Target, a SocA family protein from Sutterella (possibly one domain of it): MVDVVKAAQIAAYFLWKNFGQMPSWKLMLLMYFAEREFLLQHGERLTGGCMAAMRHGPVLLEIYDFIEFPGRNPGWSIWISGQANGKLSSPKIEDVDPQKPLEVFDDLSRAEVQILEAVFARYERLTHWESGDLMLMKKYAPEWDAPKGSTSPLSLRFILMSHGKNEQEANGIIRHIQEMDLVRDSLRALF
Starting binder, a 64-residue minibinder: MSERARRRNGLSPDEADEFEVEEAEQVIARLRRTFAAAYEAKYGVPPTEEMLDDLPELHERIRQ

Co-folded model of the target and the binder:
């Protein structure tokens, strides 16, 4: 259950940080890393996108879907445009005030932006790894273990414990996410 | 309470983790169906299961 508008604004934020455009593979990785980092630091979902391993790296499945089938998701397509050269851009980021970015990115909290900034700073130098540095991908994503396998889910427990959470900590985070999803689903029913 | 909330209510951490995995499997199944339909629309035959196991490669064939 993904928050499409928040996901689109996060993607647009990364595009803004990258001078307006970015290869789609890099954006997908940054969004996966942002989701993971929010889980690790706050014990909560960022976009709610489903985490999975693809042949080329870890991914949020719904972001892959939005990028590859943009006409089916108007909440995404308002924020994110495809380019002929395999890059993504945004029509919404031309006039972002660097002193007041949340005037444009109005679905993002300060805590969420802090995660995006940390993720961008850590991973902005990613090059196209498709040419075969599996050791680099294993360093950044030890939970990813399917360089030529079919697309497969990555469990929250497996991700959390791959990044230093013990079983008790992982269970606590999973329980908290379950509770927040229940609240969110109950609020959705009111509308 | 929504159907999703009812299915999720009261799960142990192991069951909740498995529920999330099942949700992801449903998204994967939907993606496979979407690409299969697009491939068949272009080539007049369904893709093989081997092709569906590599969605990025299948998508590239559809783009050509």
């Amino acid at each position: 259950m993904v928050d499409v508008v928040k996901a689109a604004q996060i993607a647009a934020y990364f595009l803004w940080k990258n001078f307006g455009q970015m290869p789609s593979w890099k954006l997908m990785l940054l969004m996966y890393f942002a989701e993971r980092e929010f889980l690790l630091q706050h014990g909560e979902r960022l976009t709610g996108g489903c985490m999975a391993a693809m042949r080329h790296g870890p991914v949020l499945l719904e972001i892959y879907d939005f990028i590859e089938f943009p006409g089916r998701n108007p909440g995404w397509s308002i924020w994110i445009s495809g380019q002929a050269n395999g890059k993504l851009s945004s029509p919404k980021i031309e006039d972002v005030d660097p002193q007041k970015p949340l005037e444009v990115f109005d679905d993002l909290s300060r805590a969420e932006v802090q995660i995006l900034e940390a993720v961008f700073a850590r991973y902005e130098r990613l090059t196209h790894w498709e040419s075969g540095d599996l050791m680099l991908m294993k360093k950044y994503a030890p939970e990813w273990d399917a360089p030529k396998g079919s697309t497969s889910p990555l469990s929250l427990r497996f991700i959390l414990m791959s990044h230093g959470k013990n079983e008790q900590e992982a269970n606590g985070i999973i329980r908290h996410i379950q509770e927040m999803d229940l609240v969110r689903d109950s609020l959705r029913a009111l509308f | 309470m929504s159907e999703r909330a009812r299915r999720r209510n009261g799960l142990s951490p192991d069951e909740a983790d498995e529920f999330e995995v099942e949700e992801a499997e449903q998204v994967i199944a939907r993606l496979r169906r979407t690409f299969a339909a697009a491939y068949e629309a272009k080539y007049g035959v369904p893709p093989t299961e081997e092709m569906l196991d590599d969605l990025p490669e299948l998508h590239e064939r559809i783009r050509q």

The site on the target is mostly helical, with loops around it. Greasy residues such as Leu61, Phe69, Ile174, Ile177 and Leu182 sit among acids (Glu62, Asp65, Glu68, Asp181, Asp185) and bases (Arg45, Arg55, Arg72, Arg157). A loop from Gly149 to Ser155 forms another edge. The binder lays its long second helix, roughly residues 13 to 35, across this surface, while its N-terminal stretch and its fourth helix touch the two ends. Every structure and every binding outcome here is computed; nothing has been measured. Each mutant is compared with the baseline, the best design so far.

Real talk, is swapping arginine 4 to isoleucine, in the binder's first helix, bad news for binding?

Prediction: No, it's neutral news, and the baseline stays. Arg4 forms a salt bridge with the target's Asp185; Ile4 only rests against that residue. The lost charge pairing may be worth little at this edge of the interface.

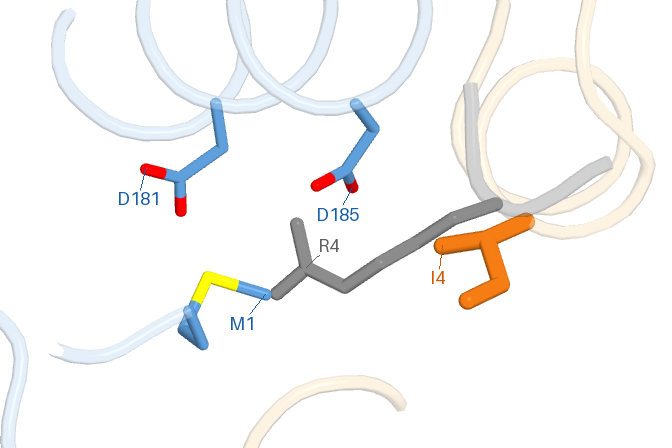
Arginine 4 to isoleucine, old side chain gray and new one orange, with the target's Met1, Asp181 and Asp185 in blue. Each close-up shows one of several predicted models, with close polar atoms joined by dashes; the discussion ignores those that don't recur across predictions.

True or false: swapping arginine 8 to leucine, one helical turn further on, would boost the binder's affinity for the target.

Prediction: True, affinity goes up, and this mutant becomes the baseline. Arg8 bridges to the target's Asp181 and lies against Gln178. Leu8 gives up the bridge, keeps the backbone hydrogen bond to Gln178 and adds contact with Leu182. A greasy side chain probably suits that leucine better, and the binder's Arg4 now pairs with Asp181.

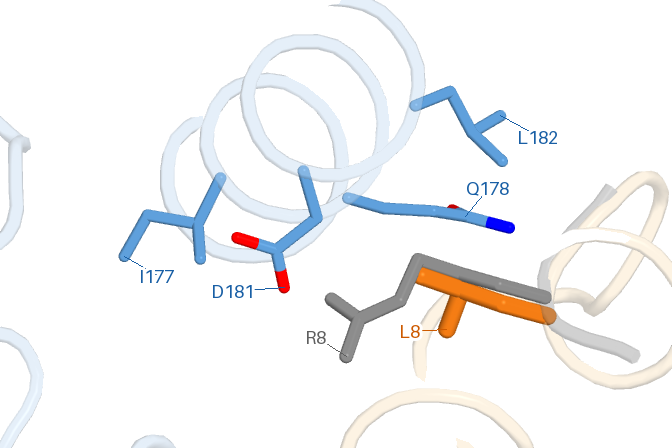
Arginine 8 to leucine, with the target's Ile177, Gln178, Asp181 and Leu182.

Does swapping leucine 8 to methionine reduce the binder's affinity for the target?

Prediction: No, it leaves it about as is, so Leu8 stays. Met8 touches the same target residues, Gln178, Asp181 and Leu182, and keeps the backbone hydrogen bond. The two side chains are similar in size and greasiness, which likely explains the tie.

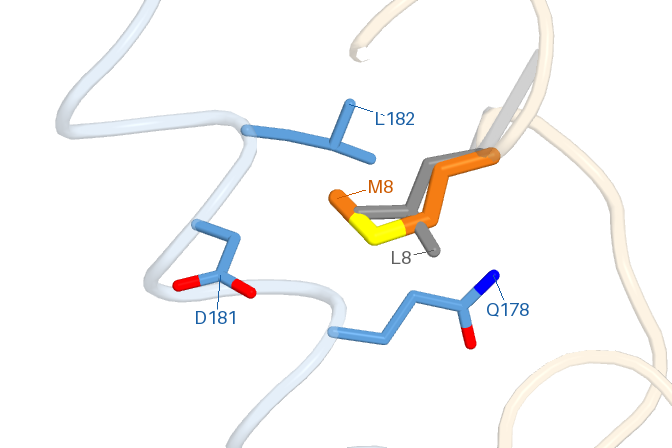
Leucine 8 to methionine, with the target's Gln178, Asp181 and Leu182.

May I ask you to tell me whether the double mutant, leucine 8 to isoleucine plus aspartate 14 to tyrosine at the start of helix 2, binds the target less or more avidly than the baseline?

Prediction: Less avidly, so neither swap is kept. In the baseline, Leu8 sits on Gln178, Asp181 and Leu182, and Asp14 bridges to the target's Arg157. In the mutant the whole binder shifts: Ile8 meets Phe158 instead, and Tyr14 lands among Ala53, Asp145, Ser152 and Leu154. Losing the Asp14 charge pair may contribute, but the swaps come together and can't be blamed separately.

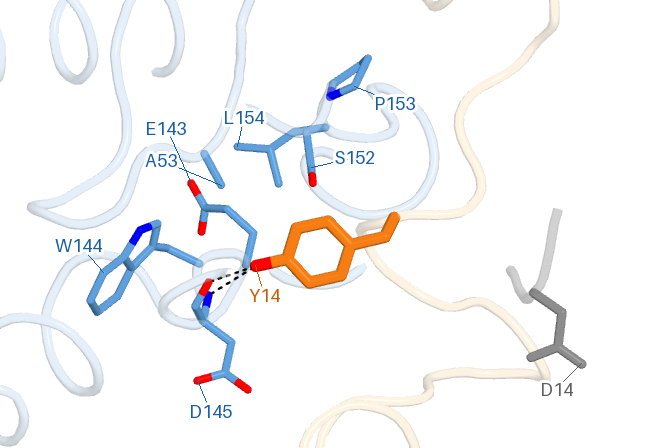
Aspartate 14 to tyrosine, the old binder laid onto the new pose, with the target's Ala53, Glu143, Trp144, Asp145, Ser152, Pro153 and Leu154.

I would appreciate it if you could let me know whether swapping leucine 31 to lysine, late in helix 2, tends to improve or spoil binding to the target.

Prediction: It tends to spoil it, by a large margin, and the baseline stays. Leu31 nestles against the target's Leu61 and Asp65. With Lys31, the model can't place the binder reliably, so there are no new contacts to read. A charged side chain is probably a poor neighbor for Leu61, even with Asp65 close by.

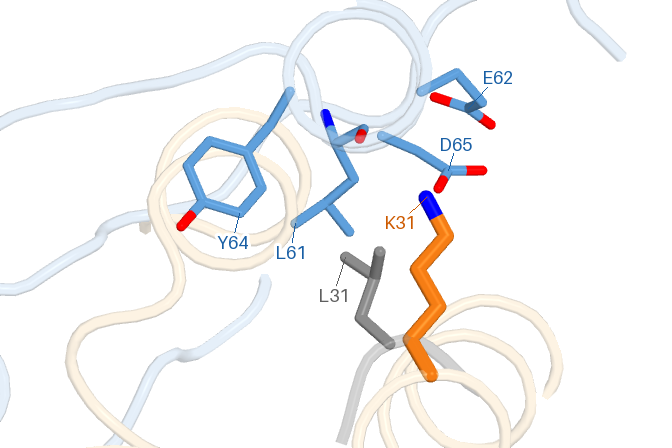
Leucine 31 to lysine, the variant laid onto the earlier design's pose, with the target's Leu61, Glu62, Tyr64 and Asp65.

In the computational model, does swapping valine 21 to isoleucine, in the middle of helix 2, tighten or loosen the complex with the target?

Prediction: Neither; the modelled complex ranks about level, and Val21 stays. Both side chains lie against the target's Pro153 and Ser155. Isoleucine is just slightly larger and equally greasy, so a similar result makes sense.

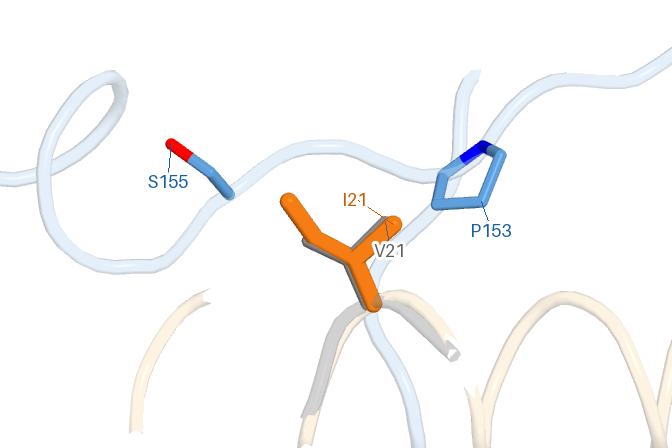
Valine 21 to isoleucine, with the target's Pro153 and Ser155.

Real talk, is swapping valine 21 to glutamate bad news for binding?

Prediction: Yes, binding suffers badly, and the baseline stays. Val21 covers Pro153 and Ser155, but the Glu21 mutant has no trustworthy placement on the target. One likely problem is charge: Glu21 sits one helical turn from the binder's own Glu25, and the two should repel.

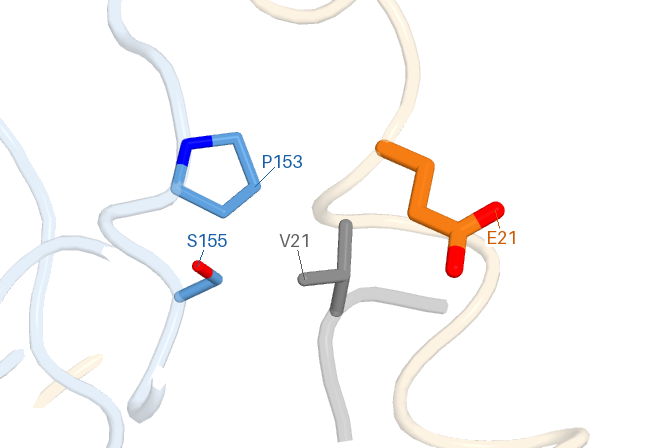
Valine 21 to glutamate, the variant laid onto the earlier design's pose, with the target's Pro153 and Ser155.

True or false: swapping glutamate 20 to tyrosine, also mid-helix 2, would boost the binder's affinity for the target.

Prediction: True, affinity goes up, and Tyr20 joins the baseline. Glu20 bridges to the target's Arg45 but sits near Asp181, an acid like itself. Tyr20 drops that bridge, settles against Leu156, Ile177 and Asp181, and hydrogen-bonds to Asp181. An aromatic ring with a polar tip seems to suit this mix of greasy and acidic neighbors.

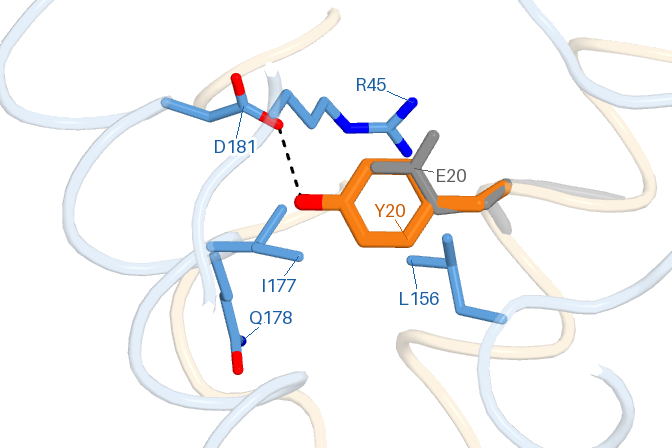
Glutamate 20 to tyrosine, with the target's Arg45, Leu156, Ile177, Gln178 and Asp181.

Does swapping glutamate 25 to glutamine reduce the binder's affinity for the target?

Prediction: No, it leaves it roughly as is, and Glu25 stays. Either side chain rests on the target's Pro153, which has no charge to answer Glu25's. That may be why removing the charge matters so little. The binder's Arg30 also loses its bridge to Asp65 here, without a visible penalty.

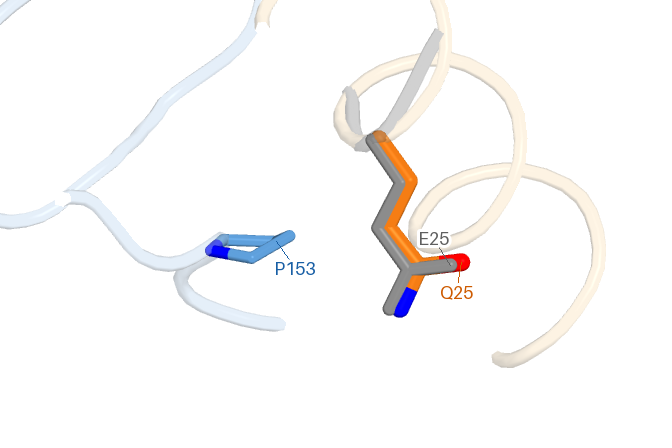
Glutamate 25 to glutamine, with the target's Pro153.

May I ask you to tell me whether the aspartate 54 to asparagine mutant, changed in the loop before helix 4, binds the target less or more avidly than the baseline?

Prediction: About equally avidly, so Asp54 stays. Asp54 forms a salt bridge with the target's Arg55, whereas uncharged Asn54 makes only slight contact with it. This bridge, too, seems to add little.

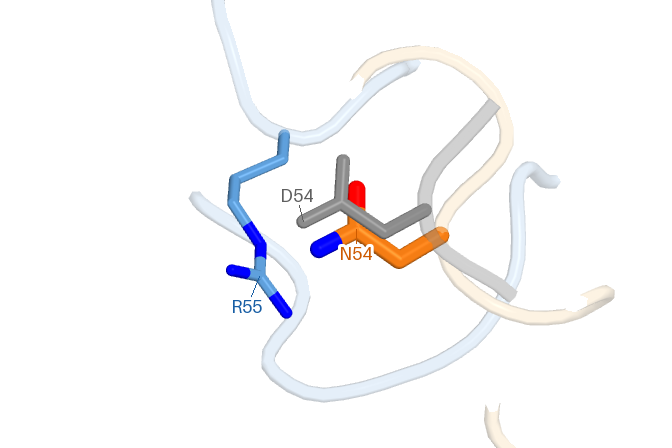
Aspartate 54 to asparagine, with the target's Arg55.

I would appreciate it if you could let me know whether a paired swap, threonine 34 to arginine near the end of helix 2 and histidine 59 to serine in helix 4, tends to improve or spoil binding to the target.

Prediction: It tends to improve it, and both swaps enter the baseline. Thr34 touches only the target's Phe69. Arg34 reaches Asp65, Phe69 and Arg72 and bridges to Asp65, despite the like charge of Arg72. Ser59 keeps His59's hydrogen bond to Glu68 but covers it less. The new charge pair at Asp65 is a plausible source of the gain, though the swaps aren't tested apart.

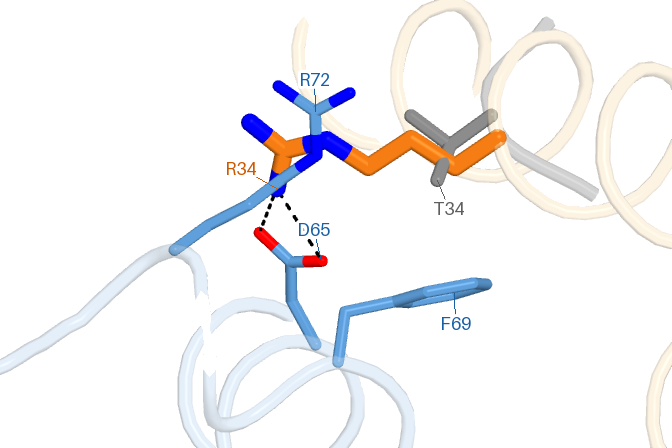
Threonine 34 to arginine, with the target's Asp65, Phe69 and Arg72.

In the computational model, does swapping phenylalanine 35 to tyrosine together with serine 59 to histidine tighten or loosen the complex with the target?

Prediction: It loosens the complex, so Phe35 and Ser59 stay. Phe35 lies against Tyr64, Glu68 and Phe69. Tyr35 gains a hydrogen bond to Tyr64 but loses touch with Glu68, while His59 keeps its hydrogen bond to Glu68 and covers more of it. These contacts don't clearly explain the loss, nor show which swap causes it.

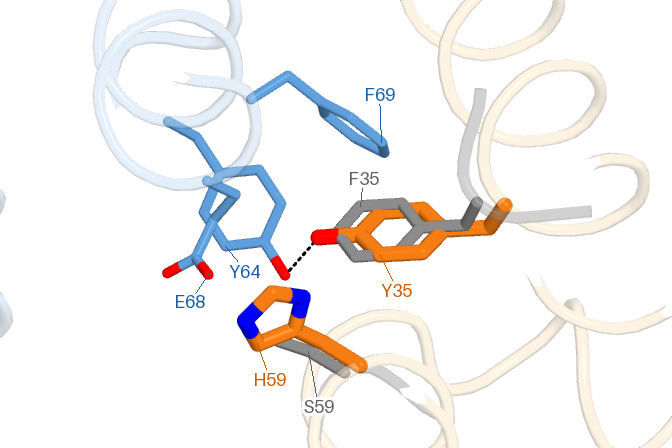
Phenylalanine 35 to tyrosine and serine 59 to histidine, with the target's Tyr64, Glu68 and Phe69.

Real talk, is swapping serine 2 to threonine, in the binder's N-terminal loop, bad news for binding?

Prediction: No, it's neutral news, and Ser2 stays. Ser2 hydrogen-bonds to the target's Asp185 through both its backbone and its side chain. Thr2 keeps a side-chain hydrogen bond and adds some packing on the same residue. Both carry a hydroxyl, which probably keeps them interchangeable.

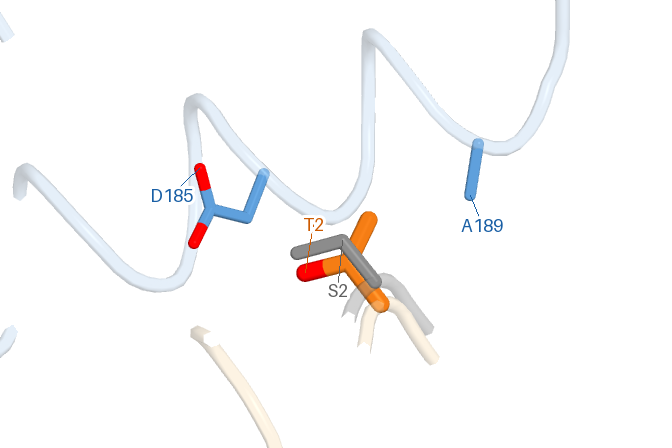
Serine 2 to threonine, with the target's Asp185 and Ala189.

True or false: swapping valine 21 to glutamate and glutamate 25 to arginine together would boost the binder's affinity for the target.

Prediction: False; affinity stays about level, and the baseline stays. Glu21 still lies on Pro153 and Ser155 as Val21 does, and Arg25 rests on Pro153 as Glu25 does. Glu21 alone is badly predicted, so Arg25 appears to rescue it, perhaps by replacing a repelling neighbor with an attracting one.

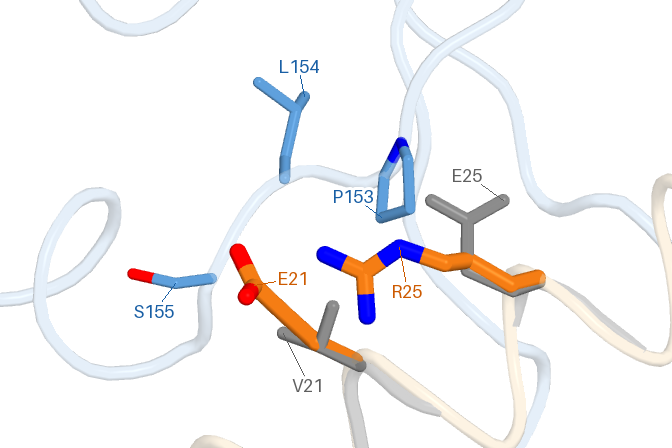
Valine 21 to glutamate and glutamate 25 to arginine, with the target's Pro153, Leu154 and Ser155.

Does swapping alanine 24 to proline, in the middle of helix 2, reduce the binder's affinity for the target?

Prediction: Yes, it reduces it greatly, and Ala24 stays. Pro24 still touches the target's Cys50 and Pro153, as Ala24 does, but the binder shifts, and Ser2 and Arg4 lose their bonds to Asp185 and Asp181. Proline disrupts helices, so the damage probably comes from the binder's shape rather than from local contacts.

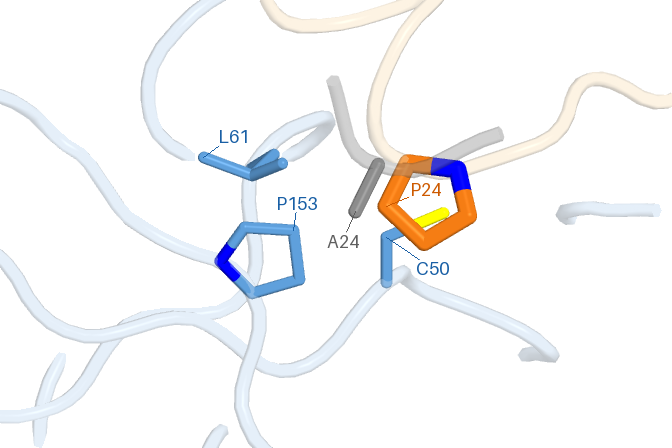
Alanine 24 to proline, with the target's Cys50, Leu61 and Pro153.

May I ask you to tell me whether the arginine 30 to glutamine mutant, changed in helix 2, binds the target less or more avidly than the baseline?

Prediction: About equally avidly, so Arg30 stays. Arg30 bridges to the target's Asp65, and Gln30 has no lasting contact with the target. The same bridge vanishes in the Met8 and Gln25 mutants without clear harm, so it is probably dispensable.

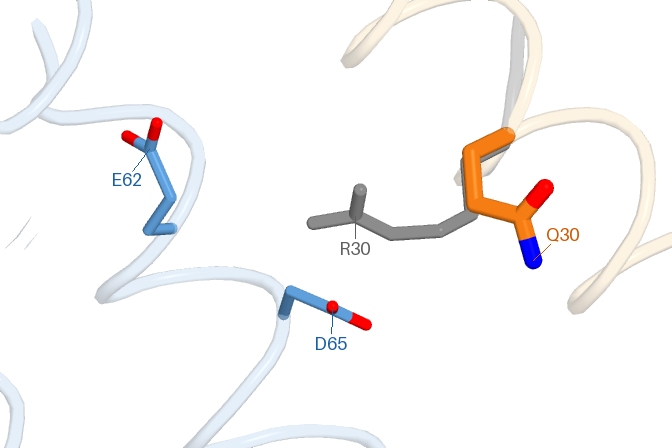
Arginine 30 to glutamine, with the target's Glu62 and Asp65.

I would appreciate it if you could let me know whether swapping methionine 1 to leucine, at the binder's very start, tends to improve or spoil binding to the target.

Prediction: It seems to do neither, and Met1 stays. Met1 grazes the target's Asp185; Leu1 grazes Asp185 and Ser186. With so little contact either way, the choice of greasy side chain likely has little to act on.

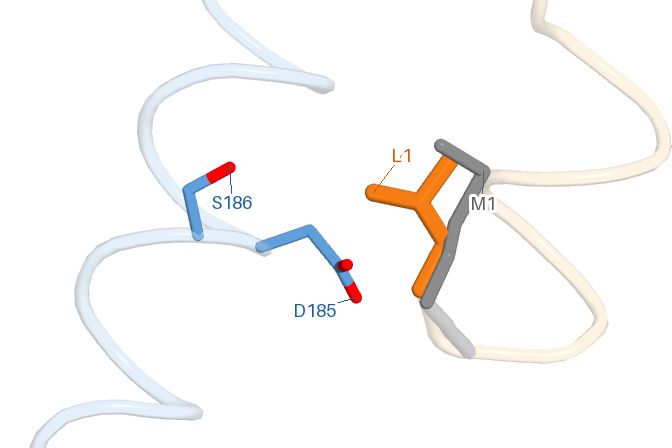
Methionine 1 to leucine, with the target's Asp185 and Ser186.

The best design overall is therefore the baseline carrying Leu8, Tyr20, Arg34 and Ser59, predicted to bind far better than the starting binder.

Final binder: MSERARRLNGLSPDEADEFYVEEAEQVIARLRRRFAAAYEAKYGVPPTEEMLDDLPELSERIRQ

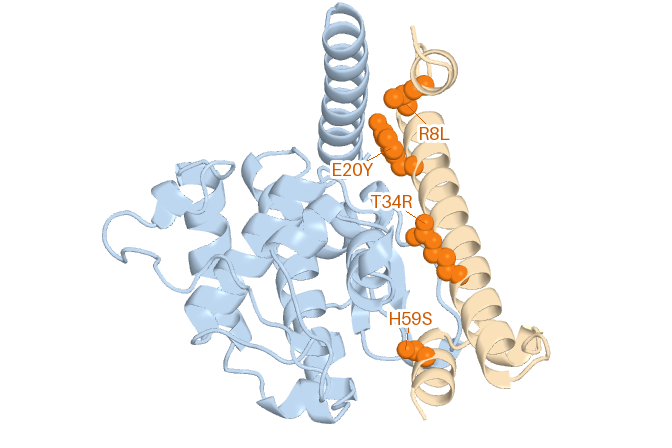
The whole final complex, target pale blue and binder pale orange, with the side chains that differ from the start as orange spheres.

So what does this target want from a binder? The predictions favor a long, unbroken helix whose greasy and aromatic side chains meet the target's greasy patches. Position 8 favors leucine or methionine over arginine, beside Leu182; isoleucine is tested only alongside another swap. Position 20 favors tyrosine, which can both pack and hydrogen-bond near Asp181. Position 31 favors leucine against Leu61, and lysine there is best avoided. Position 24 favors small alanine, and proline is to be avoided in mid-helix.

Position 21 accepts valine or isoleucine. Glutamate is risky there unless its neighborhood changes too, as it does with arginine 25. Position 34 probably gains from an arginine facing Asp65, though that evidence is shared with serine 59. Phenylalanine 35 remains the safer choice, with the same kind of doubt.

Charge pairs need judging one at a time. Those of Arg4, Arg30 and Asp54 can each be lost with little predicted cost, so a salt bridge on paper is no guarantee of tighter binding.